Biochemist: The target is a TonB C-terminal domain-containing protein from Bacteroides.

Target sequence: MQAKLLFFILLLSFHNPVSAQEKKTNREAECCVGEYSFKEFLSKTIKYPLSAQEDNLQGQVVIDFIVDQNGNLKDFIPVKQFNKQCTEYAIKALKASPTWLPKMENGKPVASKQSVIIYFKLRGADTQIDIEPKDGDIIIWGYGSTKEKALTGEAHPSATSKKQ

Starting nanobody sequence: QWQLVESGGGLVQAGGSLRLSCTASGFTVSTVYTGWYRQTAGNEREWVALITTEGDLIYADSVKGRFTISRDNAKNTVYLQMNSLKPEDTAVYYCTAVDVSTSFSNKKYWGQGTPVTVSS

Here is the predicted structure of the unmutated complex.
């Protein structure tokens, strides 16, 4: 069955017959299956805060949340964090993530707890590398700086003005 | 009450262009994350593009360089300019908004979707 074409036809005529037919199984809650998009979405959408980069801050953010029986996300709890703005950006991106499929138990959608781990890592001369993400983990890359090289306002190359 | 209304979908030949519009009411588009998703038959919604409250423009790899998201605050409208369209861009396109300004609001708002068909 060509899922792409079949799904499109069902969108044009009726959504209900397909979705109502086969909901009697068990499955875990899942986001964005079939497009690799959850990791890609988060890694592209979460920004490494400039202030955290300038302060050479890196670390792990862990966010627990609920996927409800309608696939809506709620009750975001940062259970591990190191920087307020990093946590804020991670939660903002998670809220904007694609639609989730709820957990199914005996053919019925149920609410379930989910967790996401996001690493903020720096490249550069003054970065401290003591974060060991696993394969497949979500990594947000930034650039570290030295304390003597205080940012001078993004002047172009050779600019020597200082901001304080 | 937050509402999103898409327009601009239709049939277009491969290599052509199309501009989707999404007009918001009940909130100001610059105060929320807004974006575009698309959905093909049998698949989950695929992220296409996003504008953050900070004004960052972020694209999925499959559309980068061909699609442009933009925002007109005076019209409270978000656009998706789609150039160099391919048959695989055929989908229902959804505008979205997420209130990210506060605590742990979990509600994401969707338009009704606007179908785009790219013929070969």
């Amino acid at each position: 069955m060509q899922a792409k074409l079949l799904f499109f036809i069902l969108l044009l005529s009726f959504h209900n017959p397909v979705s109502a037919q086969e909901k009697k199984t068990n499955r875990e809650a899942e986001c964005c299956v079939g497009e690799y998009s959850f990791k890609e979405f988060l890694s592209k959408t979460i920004k490494y805060p400039l202030s955290a980069q300038e302060d050479n801050l890196q670390g792990q953010v862990v966010i627990d949340f609920i996927v409800d029986q309608n696939g809506n996300l709620k009750d975001f709890i940062p259970v591990k964090q190191f920087n307020k703005q990093c946590t804020e950006y991670a939660i903002k991106a998670l809220k904007a993530s694609p639609t989730w499929l709820p957990k199914m138990e005996n053919g019925k959608p149920v609410a379930s707890k989910q967790s996401v781990i996001i690493y903020f890592k720096l490249r550069g001369a003054d970065t401290q590398i003591d974060i060991e993400p696993k394969d497949g983990d979500i990594i947000i890359w930034g650039y570290g700086s030295t304390k003597e090289k205080a940012l001078t306002g993004e002047a172009h190359p050779s600019a020597t003005s200082k901001k304080q | 009450q937050w509402q999103l209304v898409e327009s601009g979908g239709g049939l277009v030949q491969a290599g052509g262009s199309l501009r989707l519009s999404c007009t918001a009411s009940g909130f100001t588009v610059s105060t929320v994350y807004t974006g575009w998703y698309r959905q093909t038959a049998g698949n989950e919604r695929e992220w296409v593009a996003l504008i953050t409250t900070e004004g960052d423009l972020i694209y999925a790899d499959s559309v980068k360089g061909r699609f442009t998201i933009s925002r007109d605050n005076a019209k409270n409208t978000v656009y998706l300019q789609m150039n160099s369209l391919k048959p695989e861009d055929t989908a229902v396109y959804y505008c979205t908004a997420v209130d990210v300004s506060t605590s742990f609001s979990n509600k994401k708002y969707w338009g009704q979707g606007t179908p785009v068909t790219v013929s070969s």

Structural biologist: All structures and effects of sequence changes here are computed predictions, not measurements.

Biochemist: The first trial is S105W, in the binder's CDR3, where serine only grazes target Lys95. Does binding get worse or better?

Structural biologist: Far worse, the prediction says, with no reliable placement on the target. So slight a contact doesn't explain that; perhaps tryptophan lacks room.

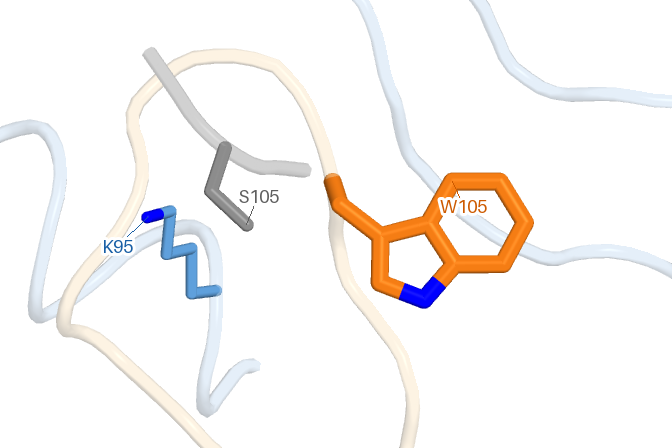
S105W beside target Lys95, with the old side chain gray, the new one orange and target residues blue. The close-ups each come from a single predicted structure, whose polar contacts are dashed; the text goes by what most predictions agree on, which may be fewer bonds.

Biochemist: L50Q changes a CDR2 leucine resting against target Phe41 and Ala96. How does it fare against the running best?

Structural biologist: It fares much worse, with no convincing modelled complex. A polar amide probably suits this hydrophobic patch poorly.

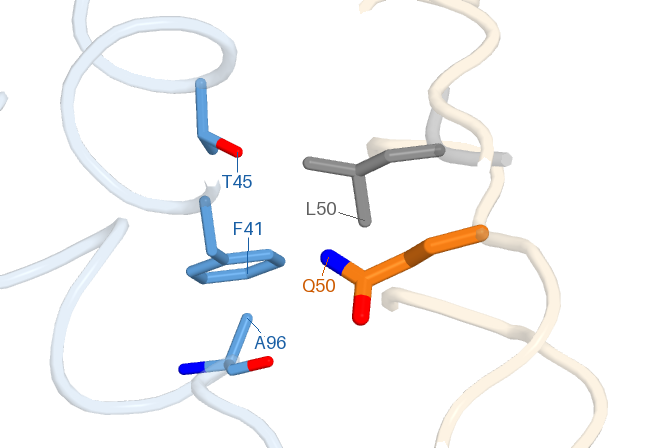
L50Q with target Phe41, Thr45 and Ala96.

Biochemist: CDR3's Asn106 hydrogen-bonds to the target's Leu73 backbone and touches its Lys74 and Phe76. Rate N106W: helps, hurts, or neutral?

Structural biologist: It hurts badly in the prediction, leaving the binder's position uncertain. Tryptophan probably cannot reproduce the small amide's fit against the backbone.

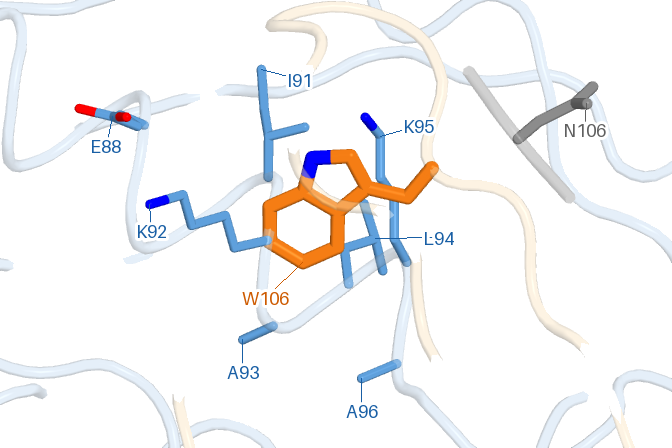
N106W overlaid on the earlier pose, near target Ile91, Lys92 and Lys95.

Biochemist: Imagine Y33Q with V100Q, replacing CDR1 and CDR3 residues that both lean on target Lys92. How would affinity compare?

Structural biologist: Much lower predicted affinity, and no dependable complex. Glutamines may cover the lysine's hydrocarbon stem poorly, though neither change is isolated.

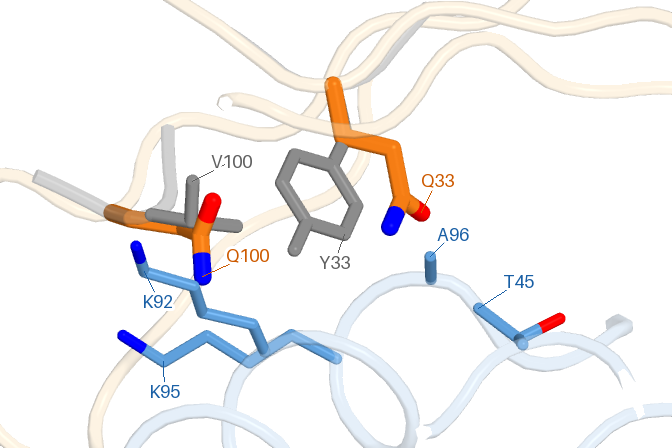
Y33Q and V100Q on the earlier pose, near target Lys92, Lys95 and Ala96.

Biochemist: D99A and S105D alter two CDR3 residues that just brush target Lys95. Which binds more strongly, this variant or the running best?

Structural biologist: The running best, by a wide predicted margin. The variant has no clear placement, and those faint contacts don't explain why.

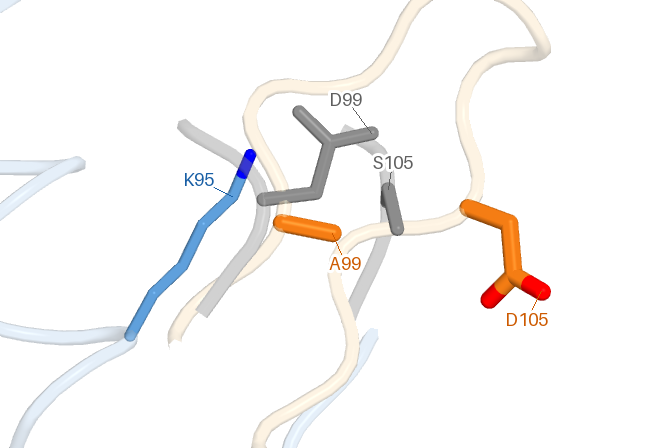
D99A and S105D on the earlier pose, beside target Lys95.

Biochemist: In CDR2, Glu54 forms a salt bridge with target Lys92, and Ile58 lies against target Lys44. Pick a word for E54M with I58E: stronger or weaker?

Structural biologist: Weaker, greatly so in the prediction, with no trustworthy arrangement. Losing the charge pair, the hydrophobic contact or both could be responsible.

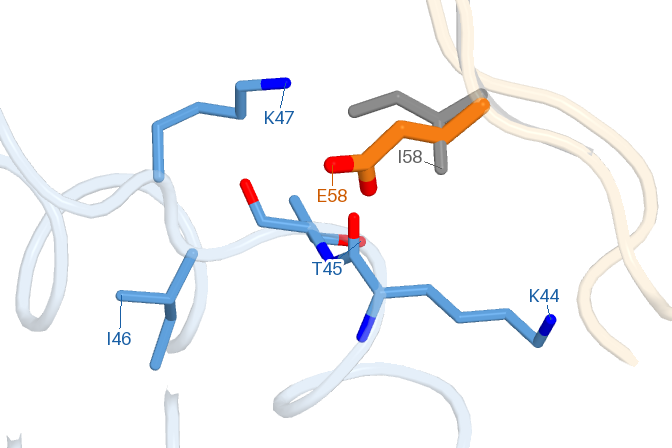
I58E on the earlier pose, near target Lys44, Thr45 and Lys47.

Biochemist: CDR3's Val98 sits against target Lys95 and Ala96. Is binding worse or better with V98D?

Structural biologist: Predicted to be far worse, without a settled complex. Burying a carboxylate against alanine probably costs too much, even with a lysine nearby.

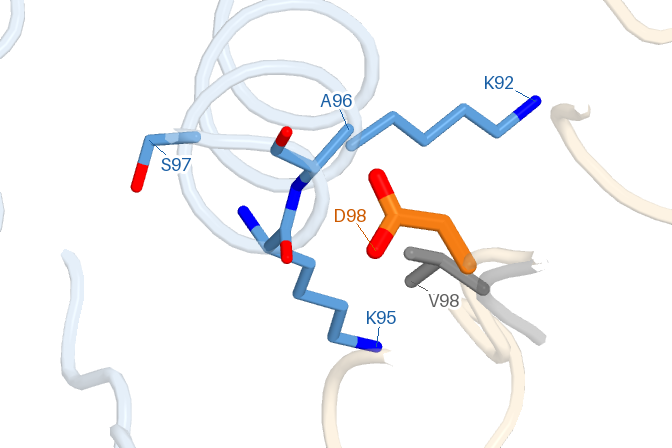
V98D on the earlier pose, near target Lys95 and Ala96.

Biochemist: Back in CDR2, Ile58 contacts target Lys44, which the binder's Tyr59 hardly reaches. How does I58L with Y59E fare?

Structural biologist: It fares better in the prediction and becomes the running best. Leu58 touches target Lys44 and Thr45, and Glu59 makes a backbone hydrogen bond with that lysine. The binder shifts: its Val100 gains target Ala96, while contacts with target Leu101, Lys47 and Lys95 are lost. Negative charge near target Lys44 may help, but the two changes aren't separated.

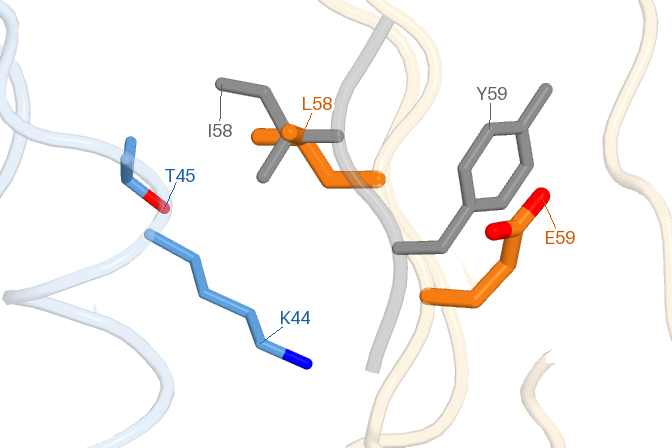
I58L and Y59E with target Lys44 and Thr45.

Biochemist: The binder's Val98 now rests on target Ala96. Does V98K help, hurt, or do neither?

Structural biologist: It hurts severely, with no credible predicted complex. Both charges have now lost here, suggesting a need for a compact, nonpolar side chain.

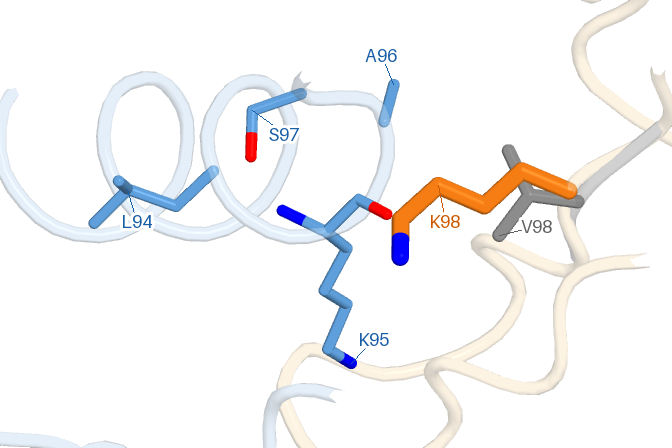
V98K on the earlier pose, near target Lys95, Ala96 and Ser97.

Biochemist: The binder's Leu58 touches target Lys44 and Thr45, while CDR3's Lys108 hydrogen-bonds to the target backbone at Ala96 and Ser97. How would affinity compare with L58I and K108P?

Structural biologist: Lower predicted affinity. Ile58 keeps both contacts, while Pro108 meets target Pro98 but loses the hydrogen bonds. That loss plausibly outweighs contacts gained elsewhere with target Thr99, Leu101 and Glu40.

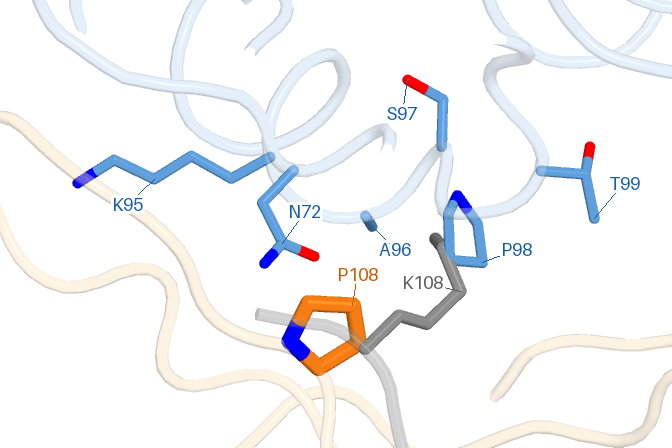
K108P with target Ala96, Ser97 and Pro98.

Biochemist: The binder's Tyr33 lies against target Lys92 and Ala96, and CDR2's Asp56 forms a salt bridge with target Lys47. How does Y33L with D56I rank against the running best?

Structural biologist: The running best is predicted to bind far more strongly; the variant cannot be placed reliably. Removing either the aromatic ring or the charge pair might explain it.

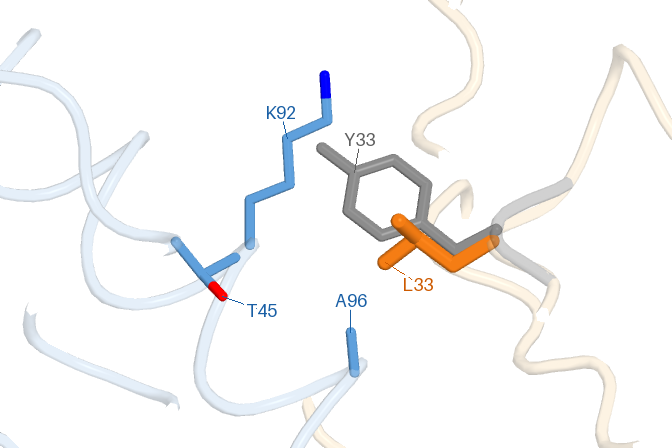
Y33L on the earlier pose, near target Thr45, Lys92 and Ala96.

Biochemist: E59K replaces the CDR2 glutamate that has a backbone hydrogen bond with target Lys44. Stronger or weaker?

Structural biologist: Much weaker, as modelled, with no well-defined complex. Lysine could in principle keep a backbone bond, so repulsion from the target's lysines seems the likelier cause.

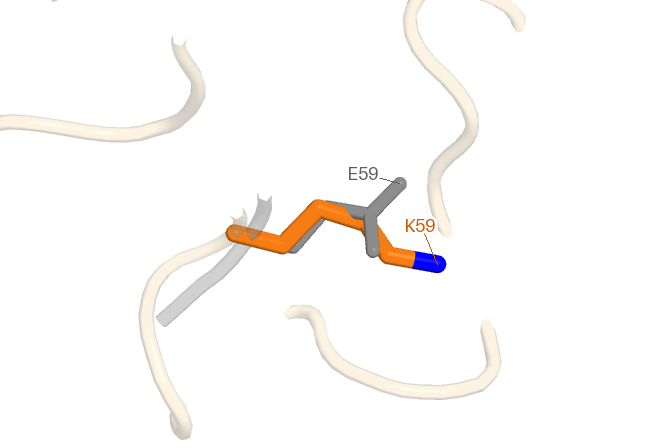
E59K, with no target residue close enough to be drawn.

Biochemist: The binder's Val98 touches target Ala96, and its Lys108 bonds to the target backbone at Ala96 and Ser97. Is binding worse or better with V98L and K108F?

Structural biologist: Far worse by prediction, and the placement is uncertain. Leucine may crowd the site, and phenylalanine's ring cannot make those hydrogen bonds; either could matter.

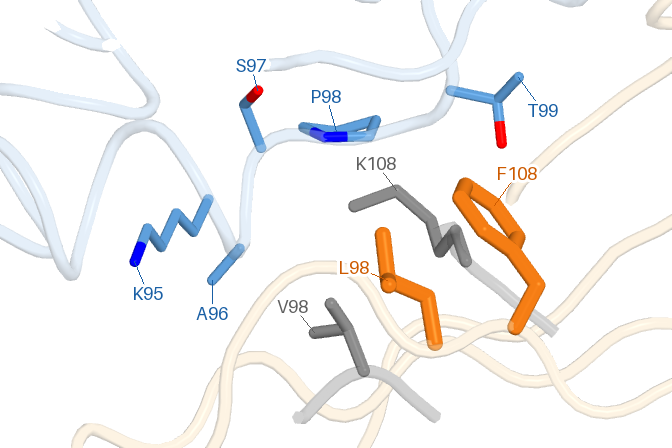
V98L and K108F with target Ala96, Ser97 and Pro98.

Biochemist: The binder's Leu58 contacts target Lys44 and Thr45, while CDR3's Phe104 only skims target Lys95. How does L58I with F104D fare?

Structural biologist: It fares better computationally, and both changes carry forward. Ile58 touches target Lys44, and Asp104 sits near the like-charged target Asp75. Contacts appear with target Leu101, Pro98 and Lys47, while backbone hydrogen bonds with target Lys44 and Glu40 disappear. These mixed shifts don't readily explain the gain.

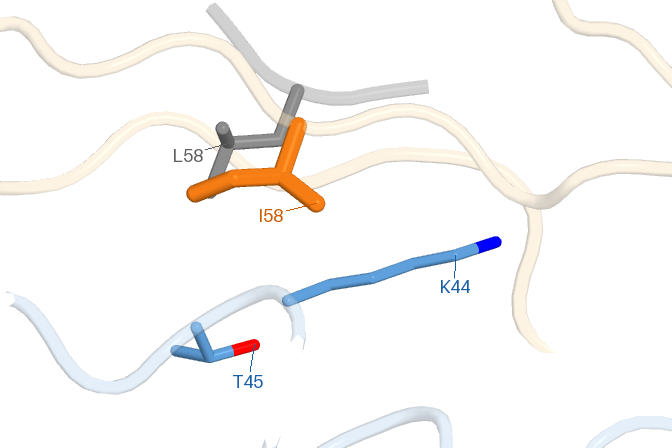
L58I with target Lys44 and Thr45.

Biochemist: The binder's Lys108 now hydrogen-bonds to the backbone of target Ser97. Rate K108D: helps, hurts, or neutral?

Structural biologist: It helps in the prediction, giving a new running best. Asp108 lies against target Thr99, hydrogen-bonding to its backbone and side chain. Framework contacts also rearrange, with the binder's Trp47 leaving target Pro98 and gaining target Ser37 and Glu40. A short hydrogen-bond acceptor seems to suit this loop.

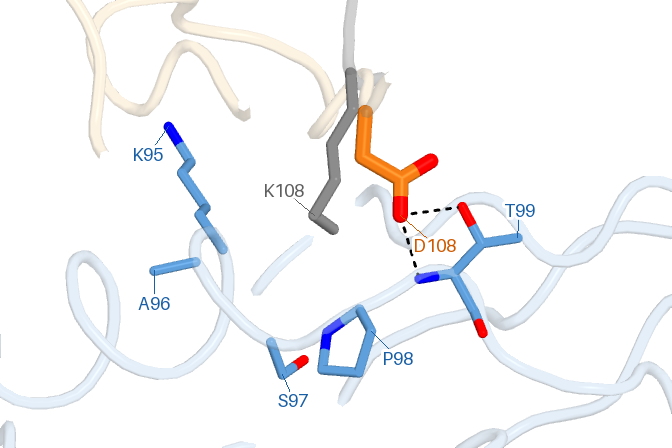
K108D with target Ser97, Pro98 and Thr99.

Biochemist: The binder's Leu50 now rests on target Phe41 and Thr45, and its Ser105 on target Lys74. Imagine L50V with S105F: how would affinity compare?

Structural biologist: Much lower predicted affinity. Val50 keeps only target Phe41, Phe105 meets target Ile91, and the binder's Asn106 loses its backbone pairing with target Leu73. Valine may be too short, or phenylalanine may displace CDR3.

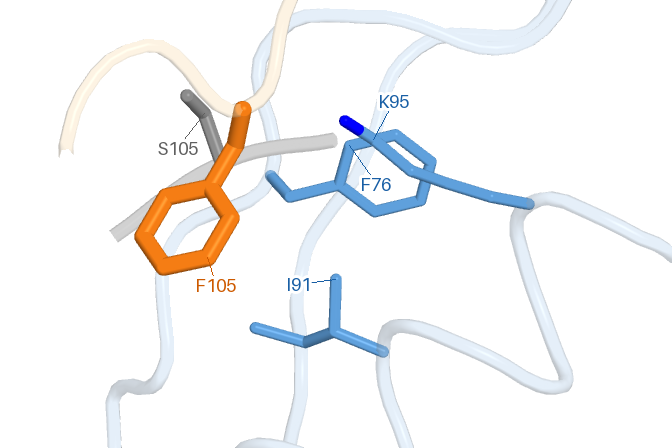
S105F with the old binder laid onto the new pose, near target Phe76, Ile91 and Lys95.

Biochemist: Which design is best overall?

Structural biologist: The one carrying Y59E, F104D and K108D, with position 58 back to isoleucine. It ranks far above the start, with a confidently predicted interface.

Its sequence: QWQLVESGGGLVQAGGSLRLSCTASGFTVSTVYTGWYRQTAGNEREWVALITTEGDLIEADSVKGRFTISRDNAKNTVYLQMNSLKPEDTAVYYCTAVDVSTSDSNKDYWGQGTPVTVSS

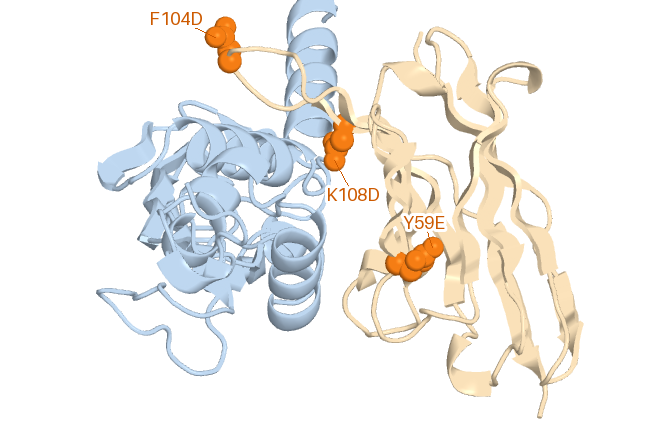
The whole complex, target pale blue and binder pale orange, with Y59E, F104D and K108D as orange spheres.

Biochemist: What does this target want from a binder?

Structural biologist: The predictions favor a nonpolar center: the binder's Trp47 and Leu50 on target Phe41, its Ile58 on target Lys44, and its Tyr33, Val98 and Val100 around target Lys92 and Ala96. Around that, they favor acidic side chains at binder positions 54, 56, 59 and 61, near target lysines. Short polar groups suit binder positions 106 and 108, bonding to target Leu73 and Thr99.

They disfavor glutamine at binder position 50, either charge at 98, lysine at 59, and bulky aromatics at 105 or 106. Keeping the binder's Tyr33 and its salt bridges at 54 and 56 also looks prudent, though that evidence, like the case for Asp104, comes only from paired changes.